# An antibody Fv against a cupin domain

The target is a cupin type-2 domain-containing protein from Pseudomonadota, possibly one domain of a longer chain. Its site combines strands and loops.

Target sequence: MKLAAGGKIPPHTHPDERVTTVLSGTLFVGFGATFDETGMVSIPTGAVYVAPAQTPHYVWAKDGAVSYQEMGIGPTGTSFIPAKSPP

Starting Fv: VH: EVKLEESGGGLVQPGGSMKLSCAASGFTFSEFPFDWVRQSPEKGLEWVAEIQPESDGGAIHYAESVKGRFTVSRDDSKSSVYLQMNSLRAEDTGIYYCSGLTLQYWGQGTLVTVSA VL: QVVLTQSPGIMSASPGEKVTITCSASSSVNDIYWFQQKPGTSPKLWIYSNSDLMSGVPARFRGSGSGTSYSLTISRMEAEDAATYYCQQHYVPPYTFGGGTKLEIK

Folding the sequences together gives this model.
Amino acid sequence: MKLAAGGKIPPHTHPDERVTTVLSGTLFVGFGATFDETGMVSIPTGAVYVAPAQTPHYVWAKDGAVSYQEMGIGPTGTSFIPAKSPP
Amino acid sequence: EVKLEESGGGLVQPGGSMKLSCAASGFTFSEFPFDWVRQSPEKGLEWVAEIQPESDGGAIHYAESVKGRFTVSRDDSKSSVYLQMNSLRAEDTGIYYCSGLTLQYWGQGTLVTVSA
Amino acid sequence: QVVLTQSPGIMSASPGEKVTITCSASSSVNDIYWFQQKPGTSPKLWIYSNSDLMSGVPARFRGSGSGTSYSLTISRMEAEDAATYYCQQHYVPPYTFGGGTKLEIK
């Protein structure tokens, strides 16, 4: 999976636990139902983060393009959380 | 403003094929998942398929009733989603909606009629 | 796949009455959506994540439930609430819908 430089994935959840390994670049991760650029955690190449089941999270390719591999036991799905304030 | 517009519906005979298109605008298309949902008086709303963005793994899922006959695809360069429908049956008749960002946005629908 | 059974299939309510529509799942799901649809229009996402109202949905609407049993409640029916309501499980694909509940105003 790949995210272009500056790309963002808005808050979303999965029914299963997802384990993400960064293969190249640095992935910034936040938890919560609202995208908040402050306090996001950097996950460098070779590092892993876990999104627990049904836990809202969001990601950002702040420092350039990122590639990563996501794994889970399944069955899985993805649900994007509606924004509280429409754009 | 997010807008979705379906096209390509019409009359087709059983066993025939049809391709629906969904043109999208007003957002970063490559980051959105899309769904196809159909509606008939007999069955109400029926979820048909989803296609996730590549940034989220690119997963594709189908309802059991259409698996093997329908193929969902996306072309991010054209901001478009497609539904290729093969081996059509009378029970596939209905209004087909394109929906985006986990069913938050909906088009107006396009009518598909499968009749001999 | 998860089968959703809505009840009732059709009902009427007078202005001011409390309305309850139920959605029963064949297996435990943790993520139920509700949609409102009026004739001649596309469905609208109304309630997500079991109980969260979409922006613009009147506060008289409430979503509740867990596991296999969910409901949509209108505390006081208004004429504009007459519509067909669908539940959907958005937990694991296939993301099945319930059969719908047509709510009419008396």

The site includes strand residues M1 to L3, I9, Y68 and E70, loop residues H12, H14, P15 and Q54, and the loop stretch from P75 to P82. Binder residues carry H: for the heavy chain or L: for the light chain, while target residues have no prefix. Numbering is sequential along each chain. Every structure and outcome here is computed, so the effects on binding are plausible estimates, not measurements.

## CDR-L3 and the light-chain framework

Round 1. What does L:P93→N / L:Y95→T do to the starting design?

Result: Predicted affinity falls, and the start is kept. L:P93 only grazes T76 and G77, while L:Y95 hydrogen-bonds to the T78 backbone. The variant cannot be placed reliably. Threonine may be too short to reach T78, and losing proline may loosen the loop, but the two effects cannot be separated.

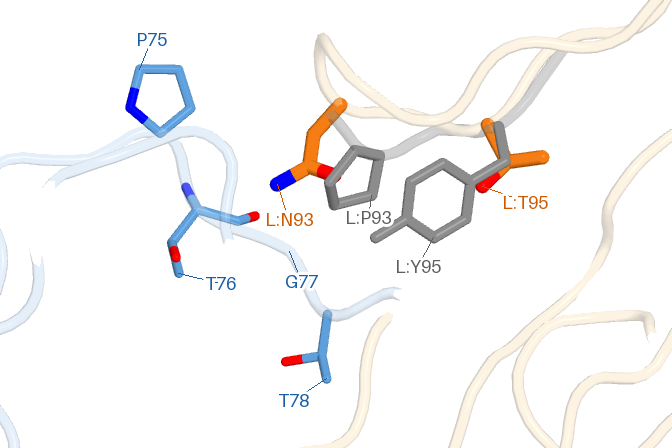
L:P93→N / L:Y95→T near T76, G77 and T78, overlaid on the earlier pose, with old side chains gray, new ones orange and target residues blue. These views use one predicted model apiece and draw its polar contacts as dashes; a bond that most other predictions lack is treated as absent in the text.

Round 2. How does the framework substitution L:Y48→M fare?

Result: It ranks far lower than the start and is dropped. L:Y48 rests against P82, and with methionine the binding position becomes uncertain. Aromatic rings stack well on proline, and a flexible methionine probably makes a poorer platform.

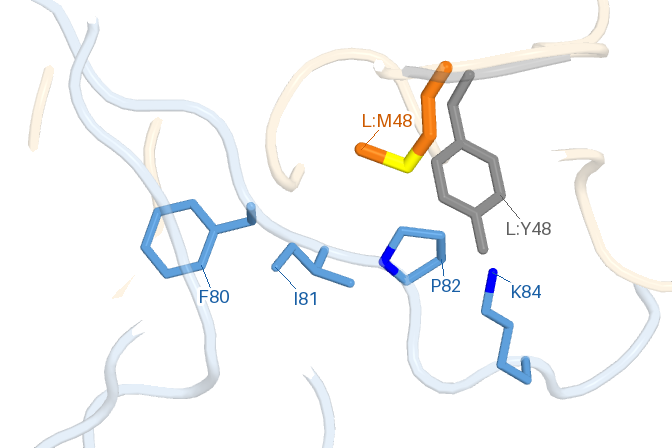
L:Y48→M with F80, I81, P82 and K84.

## CDR-H2 and CDR-L3

Round 3. What follows from H:D56→F in CDR-H2?

Result: Predicted affinity rises sharply, and this becomes the best design so far. The aspartate hydrogen-bonds to T78 but sits close to E70, another negative charge. Phenylalanine gives up that bond and nestles among I9, H12, H14, T78 and F80. Elsewhere, the L:N30 backbone gains a hydrogen bond to Q54. The likely benefit is twofold: charge repulsion disappears, and a ring fills a pocket lined with nonpolar and aromatic groups.

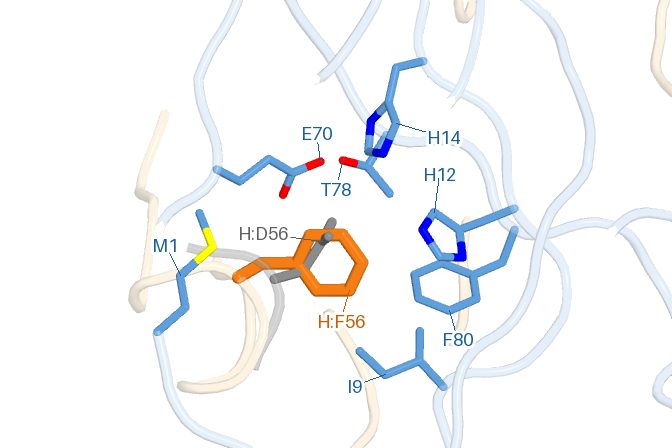
H:D56→F with I9, H12, H14, E70, T78 and F80.

Round 4. With H:F56 in place, what is the effect of H:S55→A / L:Y95→W?

Result: The predicted effect is strongly negative, and neither substitution is kept. Alanine preserves serine's contact with I9 and its backbone hydrogen bond to Y68. Tryptophan lies against G77 but lacks tyrosine's bond to T78. The L:N30 bond to Q54 and the L:V92 contact with P15 also vanish. Suspicion falls on the tryptophan, though this pair does not isolate it.

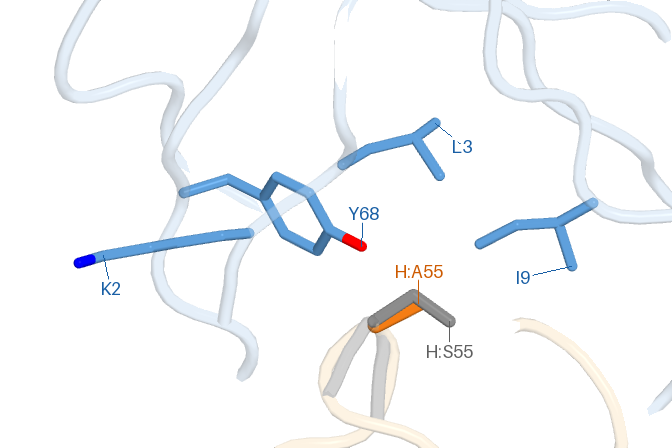
H:S55→A with K2, L3, I9 and Y68.

Round 5. What happens with L:Y95→W alone?

Result: The variant is a much poorer predicted binder and is set aside. No dependable pose emerges. This substitution is therefore enough to cause a large drop, presumably because the bulkier ring has no hydroxyl to offer the T78 backbone.

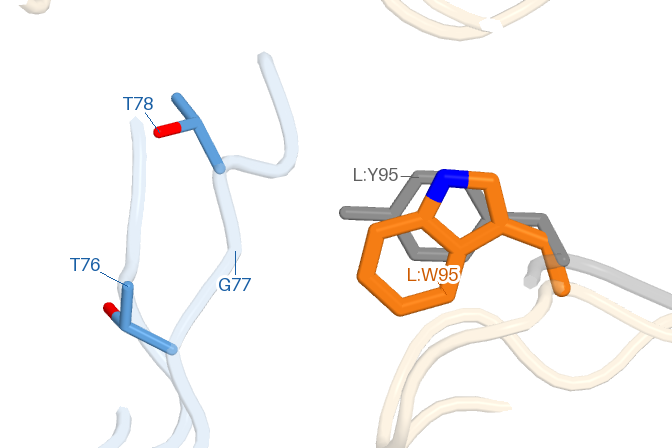
L:Y95→W with T76, G77 and T78.

Round 6. How does L:V92→S / L:Y95→W compare with the best design so far?

Result: It ranks far lower and is not adopted. L:V92 touches both P15 and P75, whereas serine keeps only P75, and tryptophan again trades the T78 bond for contact with G77. The L:N30 side chain gains hydrogen bonds to Q54 and the P15 backbone, and L:Y91 reaches P75. However, the backbones of H:S55, L:N30 and L:H90 lose their bonds to Y68, Q54 and S79, respectively. The new contacts apparently cannot make up for these losses.

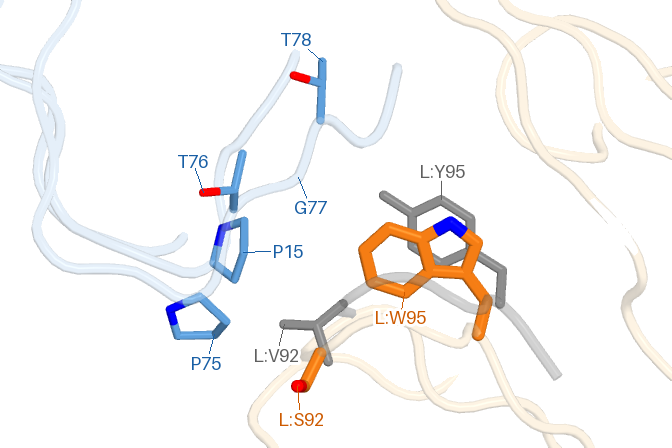
L:V92→S / L:Y95→W with P15, P75, G77 and T78.

Round 7. And what of L:Y95→V?

Result: Predicted affinity falls steeply, so tyrosine stays. The placement of this variant is unresolved. Valine is short and has no side-chain group for hydrogen bonding. Taken with threonine and tryptophan, it suggests that the position needs both tyrosine's reach and its hydroxyl.

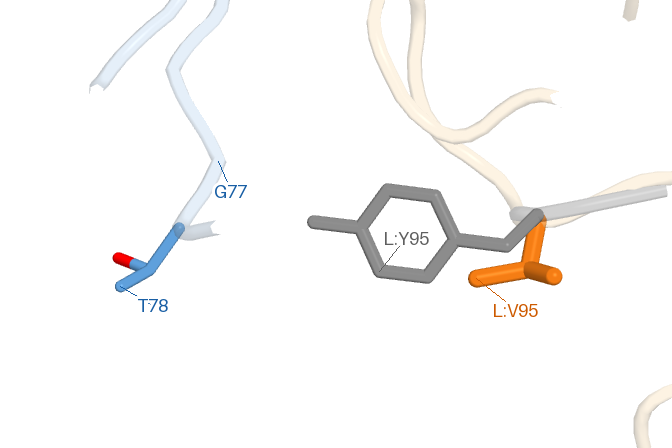
L:Y95→V near G77 and T78, overlaid on the earlier pose.

## Heavy-chain loops and light-chain contacts with S79 to P82

Round 8. What comes of H:S55→I / H:T102→V?

Result: The pair ranks far lower and is discarded. H:T102, in CDR-H3, lies against S79 and F80 and hydrogen-bonds to the F80 backbone. Valine has nearly the same shape but no hydroxyl, so its side chain cannot make that bond. Isoleucine adds a branched group where serine meets I9. With no trustworthy pose, either could be responsible.

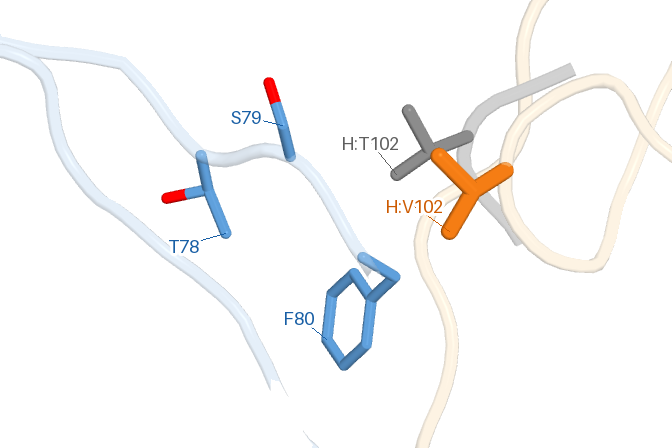
H:T102→V near T78, S79 and F80, overlaid on the earlier pose.

Round 9. How does CDR-H2 respond to H:E54→K / H:S55→W?

Result: This is a poorer predicted binder, and the round 3 design stands. H:E54 just brushes M1 and K2, while lysine finds no lasting contact. Tryptophan keeps I9 and reaches F80, but the backbone bond to Y68 is lost. That loss may matter, as may putting a positive charge near K2.

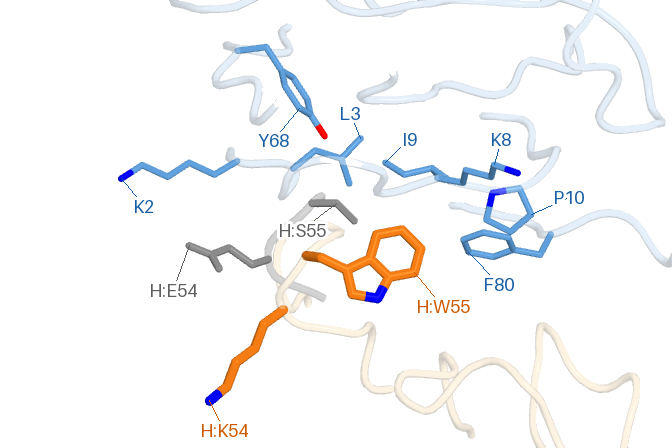
H:E54→K / H:S55→W with K2, L3, I9, Y68 and F80.

Round 10. Where does H:G57→I / L:Y48→D rank?

Result: It ranks far lower, and both are dropped. H:G57 has only a glancing contact with M1, L:Y48 supports P82, and the variant settles into no clear pose. Aspartate would replace the ring with a small charged group, while isoleucine might strain a loop shape that glycine allows.

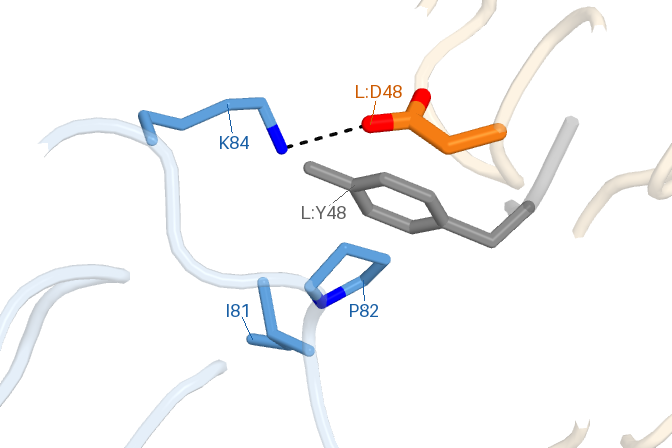
L:Y48→D with I81, P82 and K84.

Round 11. What does H:L101→P / L:Y48→M do?

Result: The predicted effect is heavily negative, leaving the best design so far unchanged. The original residues contact F80 and P82, respectively, but the variant's contacts cannot be read with confidence. Proline could distort CDR-H3, yet L:Y48→M already causes a large drop alone in round 2, so proline's share is unknown.

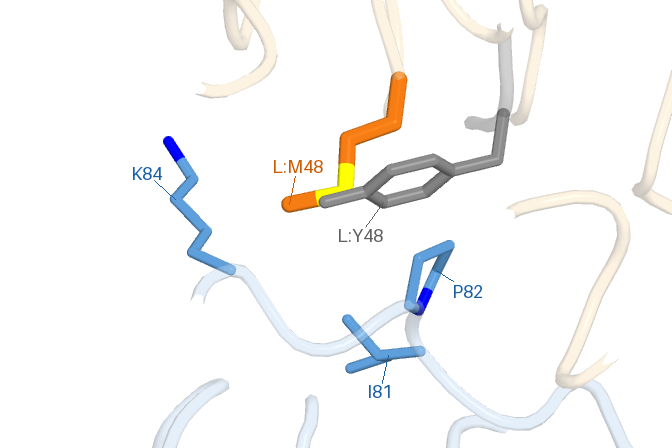
L:Y48→M with I81, P82 and K84.

Round 12. What is the outcome of H:T102→Y / L:D31→N?

Result: Predicted affinity falls a long way, and the pair is not carried forward. H:T102 hydrogen-bonds to the F80 backbone and L:D31, in CDR-L1, to S79. The new pose is uncertain. Tyrosine would hold its hydroxyl much farther out than threonine does, and neutral asparagine may be a weaker acceptor than aspartate. Either explanation is possible.

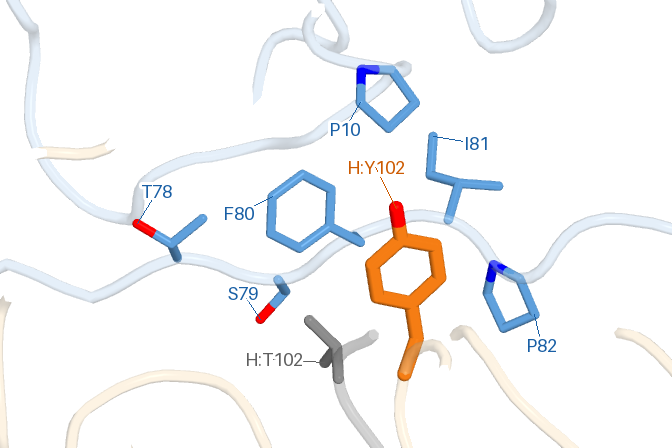
H:T102→Y with T78, S79, F80 and I81.

Round 13. How does H:Q52→R / L:Y48→F turn out?

Result: It is a far poorer predicted binder and is left behind. H:Q52 sits at the fringe of T78 and F80, where a long, charged arginine may not fit. Phenylalanine retains a ring for P82 but drops the hydroxyl. Lacking a credible pose or a test of either alone, this round cannot show whether the hydroxyl matters.

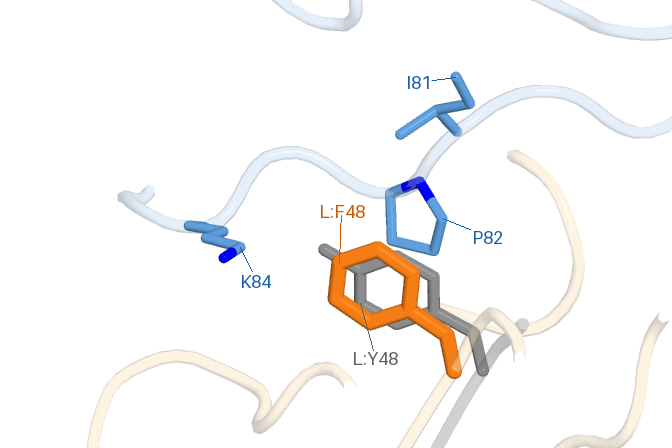
L:Y48→F with I81, P82 and K84.

## Side chains flanking F80

Round 14. What does L:Y33→G change in CDR-L1?

Result: The design ranks lower, and L:Y33 is retained. This tyrosine makes only faint contact with S79 and F80, and glycine makes no persistent contact. L:Y95 also loses its bond to the T78 backbone, which suggests that L:Y33 helps hold its neighbors in position.

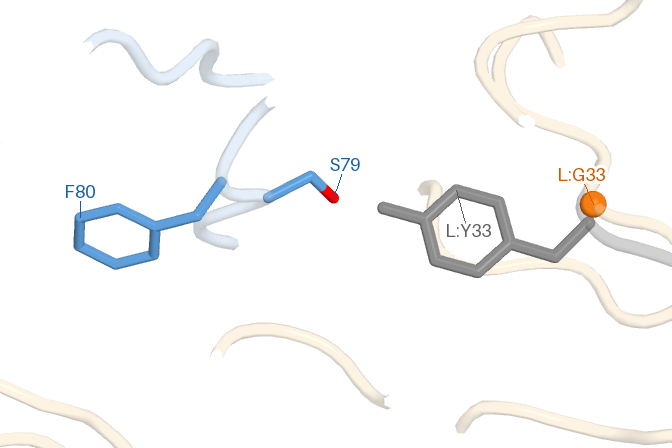
L:Y33→G with S79 and F80.

Round 15. What is the effect of H:S55→Y / H:T102→S?

Result: Predicted affinity rises, and both substitutions are carried forward. Tyrosine keeps the I9 contact and the backbone bond to Y68, and now also meets L3 and F80. The backbones of H:Y55 and H:E54 gain hydrogen bonds to the K2 backbone. Serine preserves threonine's contacts with S79 and F80, including the hydrogen bond. The new contacts point toward tyrosine, which reaches F80 without the loss of the Y68 bond seen with tryptophan, but neither substitution is tested alone.

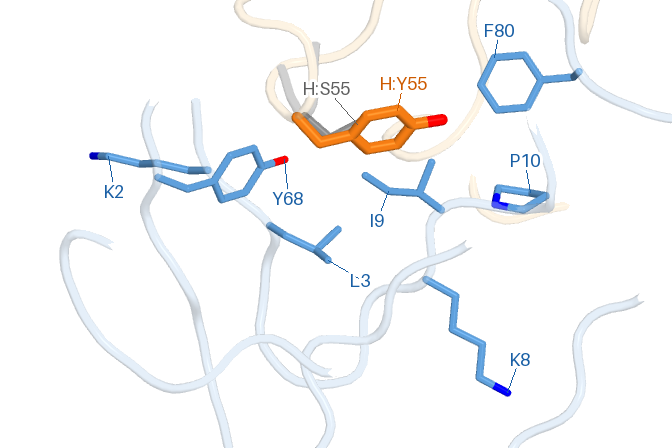
H:S55→Y with K2, L3, I9, Y68 and F80.

## The whole interface

The best design overall is that of round 15, carrying H:S55→Y / H:D56→F / H:T102→S. It is a far better predicted binder than the start, and its interface is modelled with confidence.

Final Fv: VH: EVKLEESGGGLVQPGGSMKLSCAASGFTFSEFPFDWVRQSPEKGLEWVAEIQPEYFGGAIHYAESVKGRFTVSRDDSKSSVYLQMNSLRAEDTGIYYCSGLSLQYWGQGTLVTVSA VL: QVVLTQSPGIMSASPGEKVTITCSASSSVNDIYWFQQKPGTSPKLWIYSNSDLMSGVPARFRGSGSGTSYSLTISRMEAEDAATYYCQQHYVPPYTFGGGTKLEIK

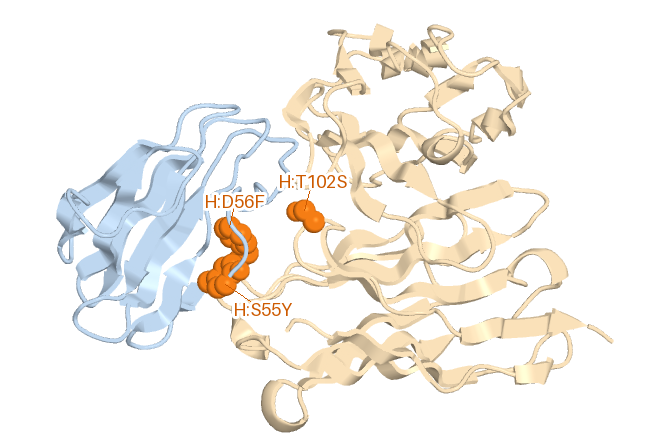
The final complex, with the target pale blue, the binder pale orange and side chains that differ from the start as orange spheres.

The predictions favor a binder that surrounds F80 with nonpolar groups and hydrogen-bonds to the stretch from T78 to F80. The clearest gain comes from H:F56, an uncharged ring in the pocket by I9, H12 and H14. Beside it, H:Y55 is favored, at least together with H:S102, with the CDR-H2 backbone bonded to K2 and Y68.

A small hydroxyl side chain appears to suit H:102, and tyrosine is preferred at L:95 for the T78 backbone, at L:48 against P82 and at L:33 as likely support. Other contacts persist without being tested singly: H:P33 and H:L101 with F80, H:Q104 with F80 and P82, L:M54 with P82, L:D31 and L:H90 with S79, and L:Y91 and L:V92 with P15.

The predictions argue against a negative charge near E70, replacing any of those three light-chain tyrosines, and adding bulk at the expense of hydrogen bonds to the target's backbone.